Researcher: What surface does the binder cover on this target, a peptidase A2 domain-containing protein from Sphingobium?

Modeller: The region of interest combines several strands, a long proline-rich loop and short helical stretches. The structures and outcomes here all come from a structural model, so they are plausible predictions that no measurement has checked.

Researcher: The target sequence is MLVARGSVENRQVIVKIGFQPFVPEAMDVRPSPTMLEIPVHEYRALVDTGAQRTCLCRNVIAQQGLRHHGKRPIQNVHGVERHYLYWVQMGFFCESLSSLNDGPGQATYFGTEQPTEVIDIADNYWFDAIIGMDFLSQTDFRMDREGTFSIRVD

The starting binder, a 94-residue minibinder, is RFRPIKYVVYSFKEMVALMRRLLKEFPLTKEERRELRRYVRAMRRTNRRLERAEAGGGDDDEEVRRLIARLYRLFNEFLYRLYEFLRRRARRRQ

This is the structural model for those sequences.
């Protein structure tokens, strides 16, 4: 069982994540196993069950040099806005649950096999990304009243 | 629905080595290889600058952050371009 865990801060769920580009055109090419050896940069993501789409701040997109694959009108709480679309593979720093004690331990980076289609959002100083229901609905997300959260991805 | 895939985390020096292996493993034209090598050279130059910035005090957080961001950007641009060349070959086989 692979679980990303953490503590809720100021009633916000912030999880450490990584991104890498996903190139759909390469799905028909069988690259060597070397293509699975990808470096990651750590980012902060807000878990937001009120967001339908996972989002990346524009500074993250620029920092990673991500290329969009389109632009579409996207509905939000204020109406319809046009956003650039990006394919990424997301990764999490997960622990393998081998005990009931979830104290400080080493977490290993795991990327999800399926890509995520994300949109761009304006920068802020709290987080680098928003994880929305498009991703969360495919996980076991839990939060308890003691201020602990977990996201199980397997 | 989906499964986690374990990834290996590399130093930037190892990332350059990875890029060079990718150039050797795929059937690329001379022009394609030349274009991709520009990214490798830029990565090497940028990494040397990063190493000097870290050795020269290591407290210029903004310069270090900028160099790290550039390294990730160069690597991802290399990957996008490589996959674009490989996709062209796959389409020609169809």
């Amino acid at each position: 069982m692979l679980v990303a865990r953490g503590s809720v801060e100021n009633r916000q769920v912030i999880v450490k994540i990584g991104f890498q580009p996903f190139v759909p055109e390469a799905m028909d090419v069988r690259p060597s196993p070397t293509m699975l050896e990808i470096p990651v940069h750590e980012y902060r993501a807000l878990v937001d069950t009120g967001a339908q789409r996972t989002c990346l701040c524009r500074n993250v997109i620029a920092q990673q040099g991500l290329r969009h694959h389109g632009k579409r009108p996207i509905q939000n709480v204020h109406g319809v806005e046009r956003h650039y679309l990006y394919w990424v593979q997301m990764g999490f720093f997960c622990e393998s649950l081998s005990s009931l004690n979830d104290g400080p331990g080493q977490a290993t980076y795991f990327g999800t096999e399926q890509p995520t289609e994300v949109i761009d959002i304006a920068d802020n100083y709290w987080f680098d990304a928003i994880i929305g229901m498009d991703f969360l609905s495919q996980t076991d997300f839990r939060m308890d009243r003691e201020g602990t959260f977990s996201i199980r991805v397997d | 629905r989906f499964r986690p895939i374990k990834y290996v985390v590399y130093s930037f020096k190892e990332m350059v080595a990875l890029m060079r292996r990718l150039l050797k493993e795929f059937p690329l034209t001379k022009e394609e290889r030349r274009e991709l090598r520009r990214y490798v050279r830029a990565m090497r130059r940028t990494n040397r600058r990063l190493e000097r910035a870290e050795a020269g005090g290591g407290d210029d957080d903004e310069e270090v952050r900028r160099l790290i961001a550039r390294l990730y950007r160069l690597f991802n641009e290399f990957l996008y371009r490589l996959y674009e060349f490989l996709r062209r070959r796959a389409r020609r086989r169809q």

Each step alters the best design so far. What does L86Q do, in the binder's third helix?

Modeller: The starting design has no reliable pose, so L86 has no known partner. The prediction hardly moves, and the change is dropped. Trading a hydrophobic side chain for a polar one here leaves the placement uncertain.

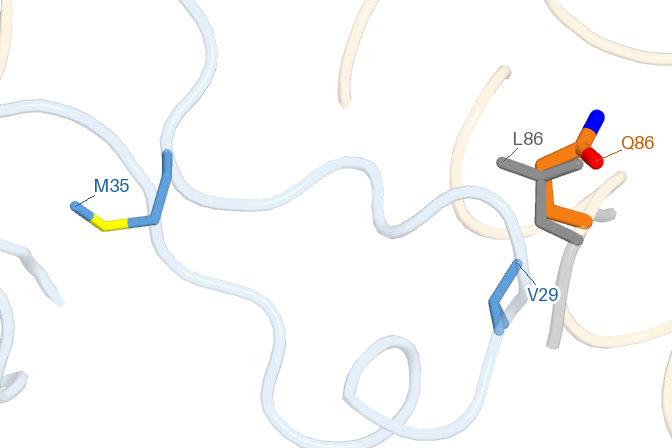
L86Q near target V29 and M35, with the old side chain gray, the new one orange and target residues blue. Throughout, dashed lines are the polar contacts of just the one model drawn; the description keeps to bonds found in a majority of the models.

Researcher: What about Y10W in a loop, with F75Y and Y83R in the third helix?

Modeller: None of these aromatics has a dependable contact yet. The variant comes out behind in the prediction. It still has no settled pose, and the three effects cannot be separated.

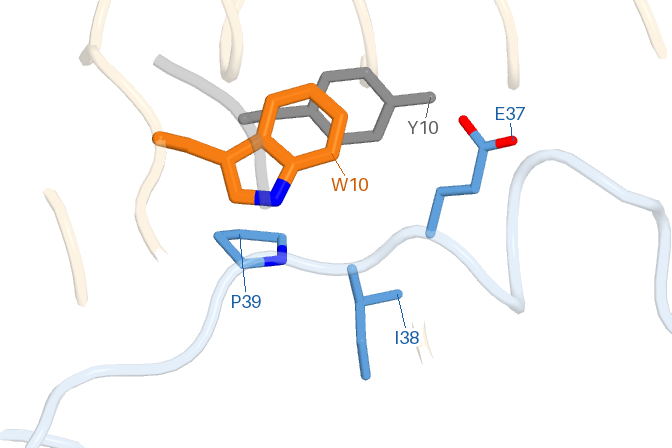
Y10W with target E37, I38 and P39.

Researcher: And R3S near the N-terminus, M15A in the first helix and E84N in the third?

Modeller: Their original partners are likewise unknown. Together they are expected to hurt. Two charges and a hydrophobic side chain go, but there is no trustworthy pose to show which matters.

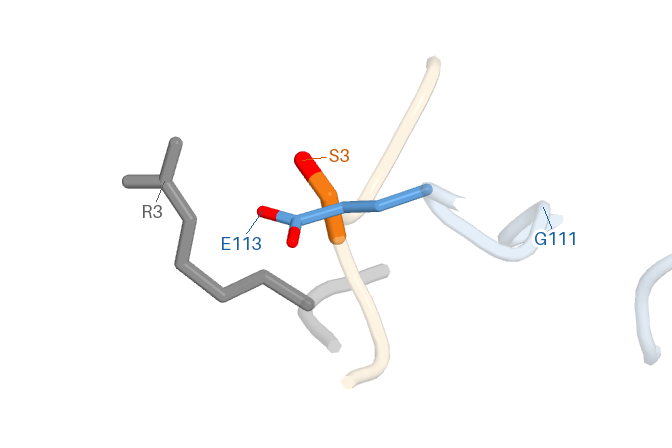
R3S with target G111 and E113.

Researcher: How do Y10R, E25T in the first helix and Y80E in the third fare?

Modeller: Again, the old residues have no assignable contacts. The modelled interaction gets weaker. Both tyrosines become charged, which could cost packing, though the pose remains too uncertain to say.

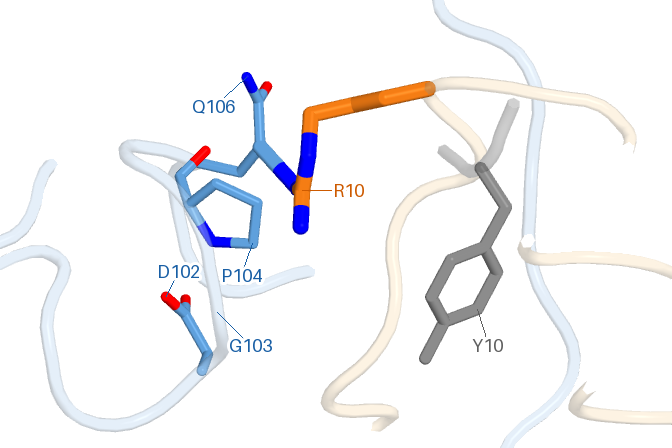
Y10R with target D102, G103, P104 and Q106, the old binder laid onto the new pose.

Researcher: What does R21Y do alone, in the first helix?

Modeller: R21 has no established partner. The prediction is about level, so the arginine stays. The added ring brings no definite pose.

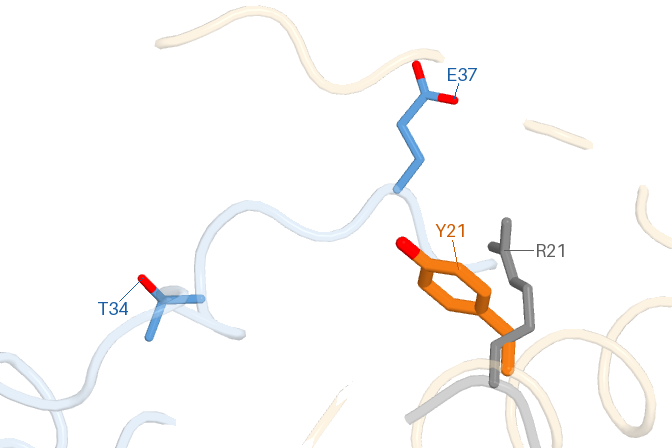
R21Y with target T34 and E37.

Researcher: And N76M, in the third helix?

Modeller: What N76 touches is unresolved at this stage. This variant is expected to be a weaker binder. Methionine lacks asparagine's hydrogen-bonding amide, a possible cause that the uncertain pose cannot confirm.

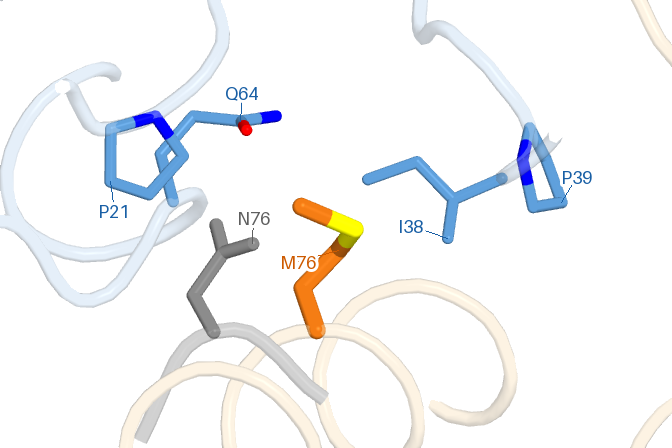
N76M with target P21, I38, P39 and Q64.

Researcher: What about K6G in the N-terminal loop, L18R in the first helix and R73K in the third?

Modeller: All three begin without reliable contacts. The combination comes out ahead in the prediction and becomes the best design so far. A pose now emerges: the binder's G6 grazes the target's Y109, R18 lies against the target's E37, and K73 rests on its G65. Glycine may let the loop bend into place, and arginine suits an acidic neighbour, but no single change can take the credit.

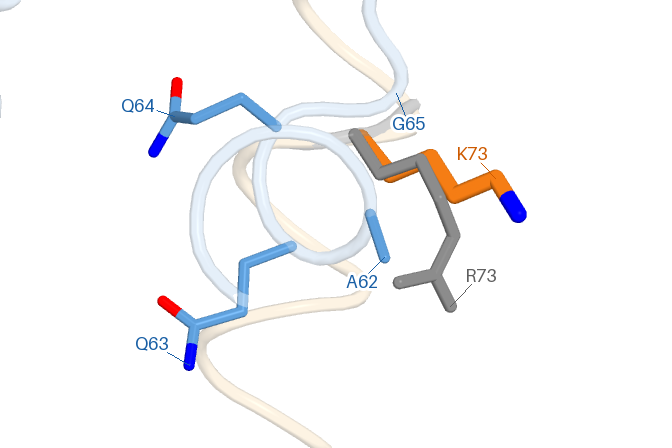
R73K with target A62, Q63, Q64 and G65.

Researcher: From there, what happens with I5V, K73E and R91Q?

Modeller: The binder's loop residue I5 brushes the target's M35, L36 and Y109 to G111. K73 rests on G65, and R91, in the third helix, has no lasting partner. The set is expected to hurt and is discarded. The pose becomes uncertain again, perhaps through the shorter side chain at 5 or the reversed charge at 73.

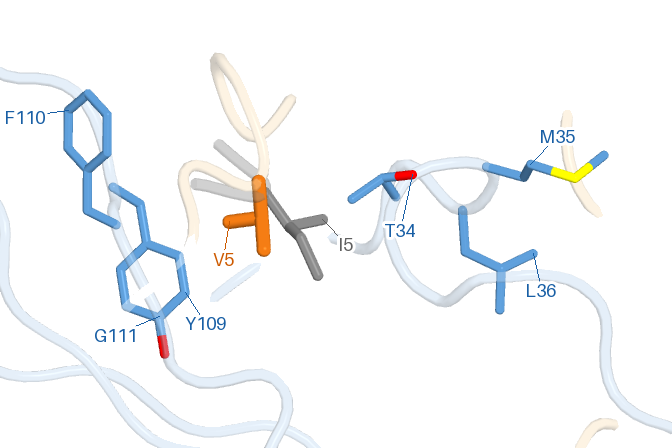
I5V with target M35, L36, Y109, F110 and G111.

Researcher: What about P4G in the N-terminal loop?

Modeller: P4 sits against the target's F110. The modelled interaction is essentially unchanged, so proline stays. Glycine only skims Y109 and F110, while the binder's L79 gains contact with the target's P21, possibly offsetting the loss.

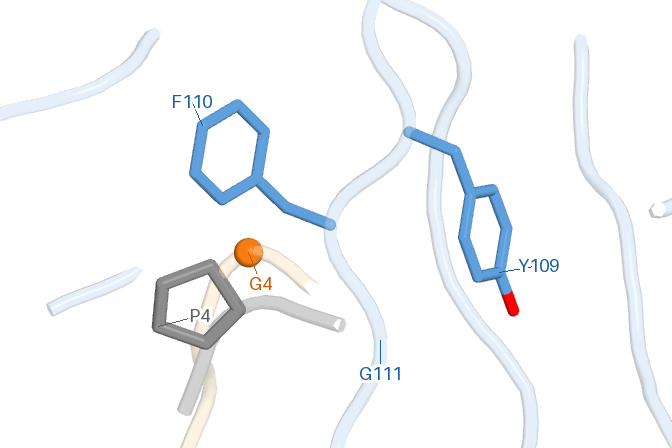
P4G with target Y109, F110 and G111.

Researcher: And Y83E, in the third helix?

Modeller: Y83 nestles against the target's V23, A26 and P33. The variant falls far behind in the prediction and is dropped. No reliable pose survives. Those partners are nonpolar, so glutamate probably removes a broad packing surface and puts a charge where nothing can balance it.

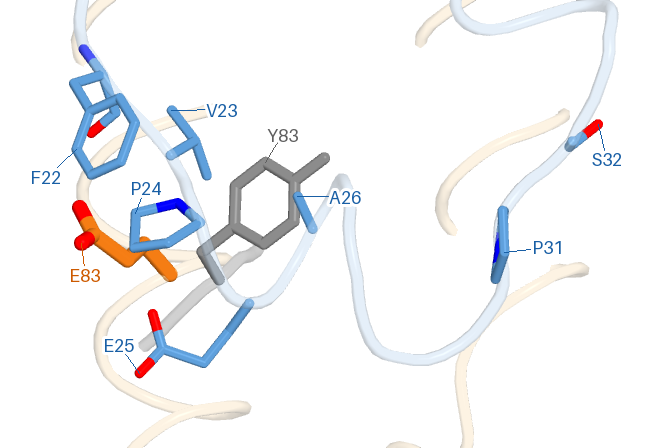
Y83E with target F22, V23, A26 and P31.

Researcher: What does R1H do, at the very tip?

Modeller: R1 lightly touches the target's T112, E113, Q114 and Q138. The change is expected to help and is kept. Histidine retains only faint contact with Q114 and Q138. Elsewhere, the binder's R3 gains a backbone hydrogen bond with E113, and P4 and Y7 meet the target's L2 and Q20 respectively, while the binder's F75 leaves I38. A smaller first residue may let the loop settle better.

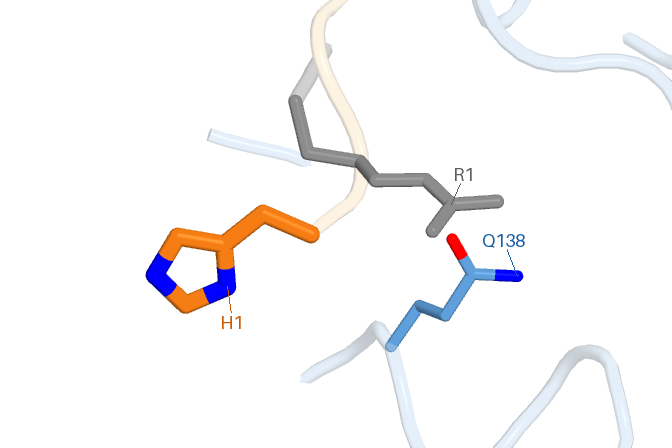
R1H with target Q138, the old binder laid onto the new pose.

Researcher: How about A69L, in the third helix?

Modeller: A69 contacts the target's Q63. With leucine the modelled interaction gets stronger, and the change carries forward. L69 reaches the target's H41 as well as Q63, probably filling space that alanine leaves open. The pose also shifts. The binder's H1 gains a hydrogen bond to Q114, R18 gains one to E37's backbone, and Y7 trades Q20 for T108. The binder's I5 loses contact with E113, and V8 loses its backbone bond to L36. The benefit may therefore be partly indirect.

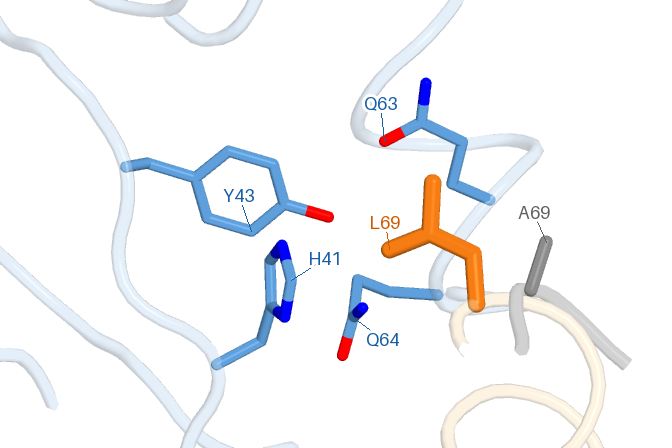
A69L with target H41, Y43, Q63 and Q64.

Researcher: What about P4R, together with E84D and A90K in the third helix?

Modeller: P4 lies on the target's F110, E84 forms a salt bridge with its R67, and A90 just reaches its V29. This design is expected to be a stronger binder and becomes the best design so far. R4 spans T108 and F110, D84 keeps the bridge, and K90 forms a new one with the target's D28, though H1 loses its bond to Q114. The extra packing and charge pairing are plausible reasons, but neither is isolated.

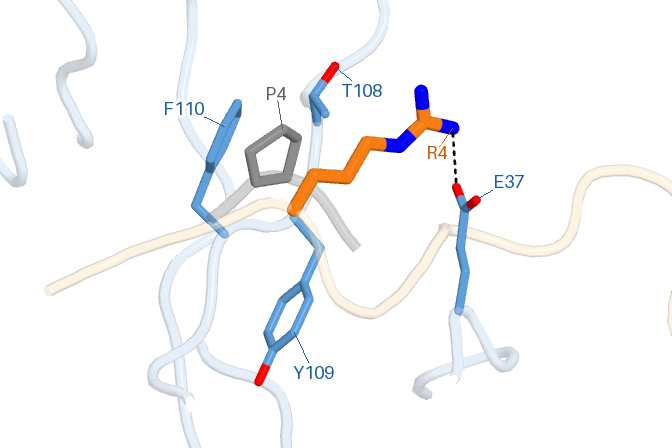
P4R with target E37, T108, Y109 and F110.

Researcher: And F2K and Y7S in the N-terminal loop, with Y72I in the third helix?

Modeller: F2 sits among target residues that include F92, F110, F135 and V153. Y7 lies along E37 to P39, pairing its backbone with I38 and V40. Y72 covers P39 to H41 and hydrogen-bonds to V40's backbone. Replacing all three weakens the modelled interaction, so they stay. In the shifted pose, K2 has no stable partner, S7 hydrogen-bonds to the target's E42 instead, and I72 keeps only P39. The binder's R3 loses its bonds to G111 and E113, and R4 leaves F110. Lost aromatic packing is the likely cause, though each ring's share is unknown.

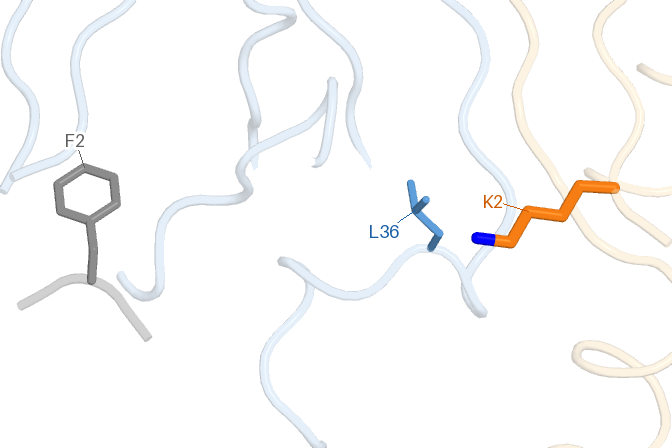
F2K with target L36, the old binder laid onto the new pose.

Researcher: What about R4P and V8A in that loop, with L86N in the third helix?

Modeller: R4 touches the target's T108 and F110, V8 its F93, and L86 its V29. The trio comes out behind in the prediction and is not kept. P4 holds only F110, A8 has no consistent contact, and N86 scarcely reaches V29. The binder's E25 gains the target's P31, but F2 loses Q138 and L79 loses P21. Thinner packing at several sites may add up.

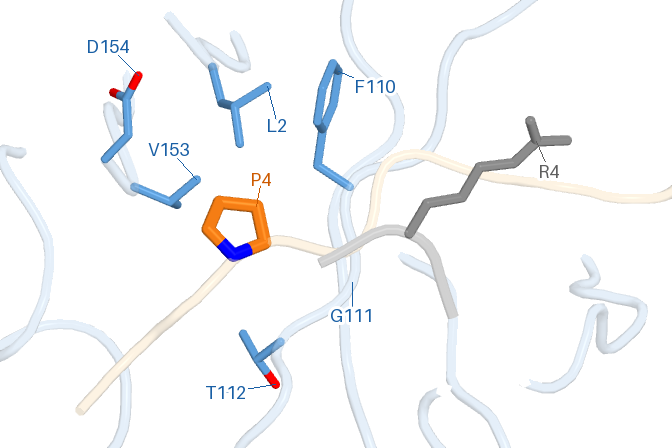
R4P with target L2, F110, G111, T112 and V153, the old binder laid onto the new pose.

Researcher: Which design is best overall?

Modeller: The one carrying R1H, P4R, K6G, L18R, A69L, R73K, E84D and A90K. It comes out far ahead of the start in the prediction, with a confidently modelled interface.

Its sequence is HFRRIGYVVYSFKEMVARMRRLLKEFPLTKEERRELRRYVRAMRRTNRRLERAEAGGGDDDEEVRRLILRLYKLFNEFLYRLYDFLRRRKRRRQ

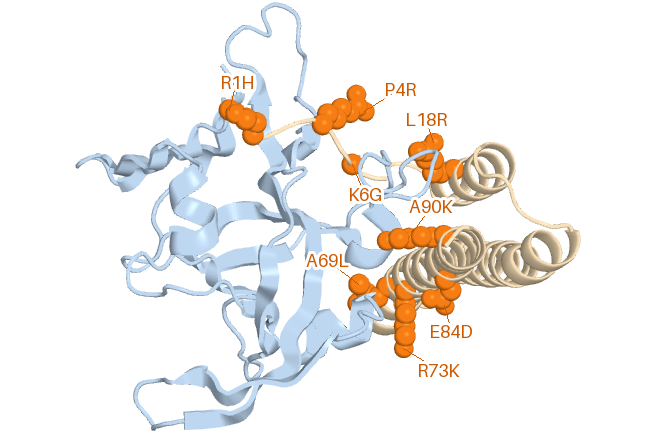
The whole final complex, with the target pale blue, the binder pale orange and side chains that differ from the start as orange spheres.

Researcher: So what does this target want from a binder?

Modeller: The predictions favor an extended N-terminal loop and a long helix sharing the interface. In the loop, aromatic F2 fills the hydrophobic patch around the target's F92, F110 and F135. R3 and Y7 make backbone hydrogen bonds, R4 covers T108 and F110, and nonpolar V8 meets F93.

Along the third helix, they favor leucine at 69 against H41 and Q63, and large nonpolar or aromatic side chains at 72, 75, 79, 80 and 83 over the target's P21, V23, P33, I38 and P39. The amide of the binder's N76 ends up hydrogen-bonding to Q64, which may explain why methionine does worse. Complementary charges line the interface: the binder's R3 with E113, R18 near E37, D84 with R67 and K90 with D28.

The clearest thing to avoid is glutamate in place of Y83. The predictions also disfavor removing the amide at 76 and, on evidence from combined changes only, stripping the rings at 2, 7 and 72 or trimming the packing at 4, 8 and 86.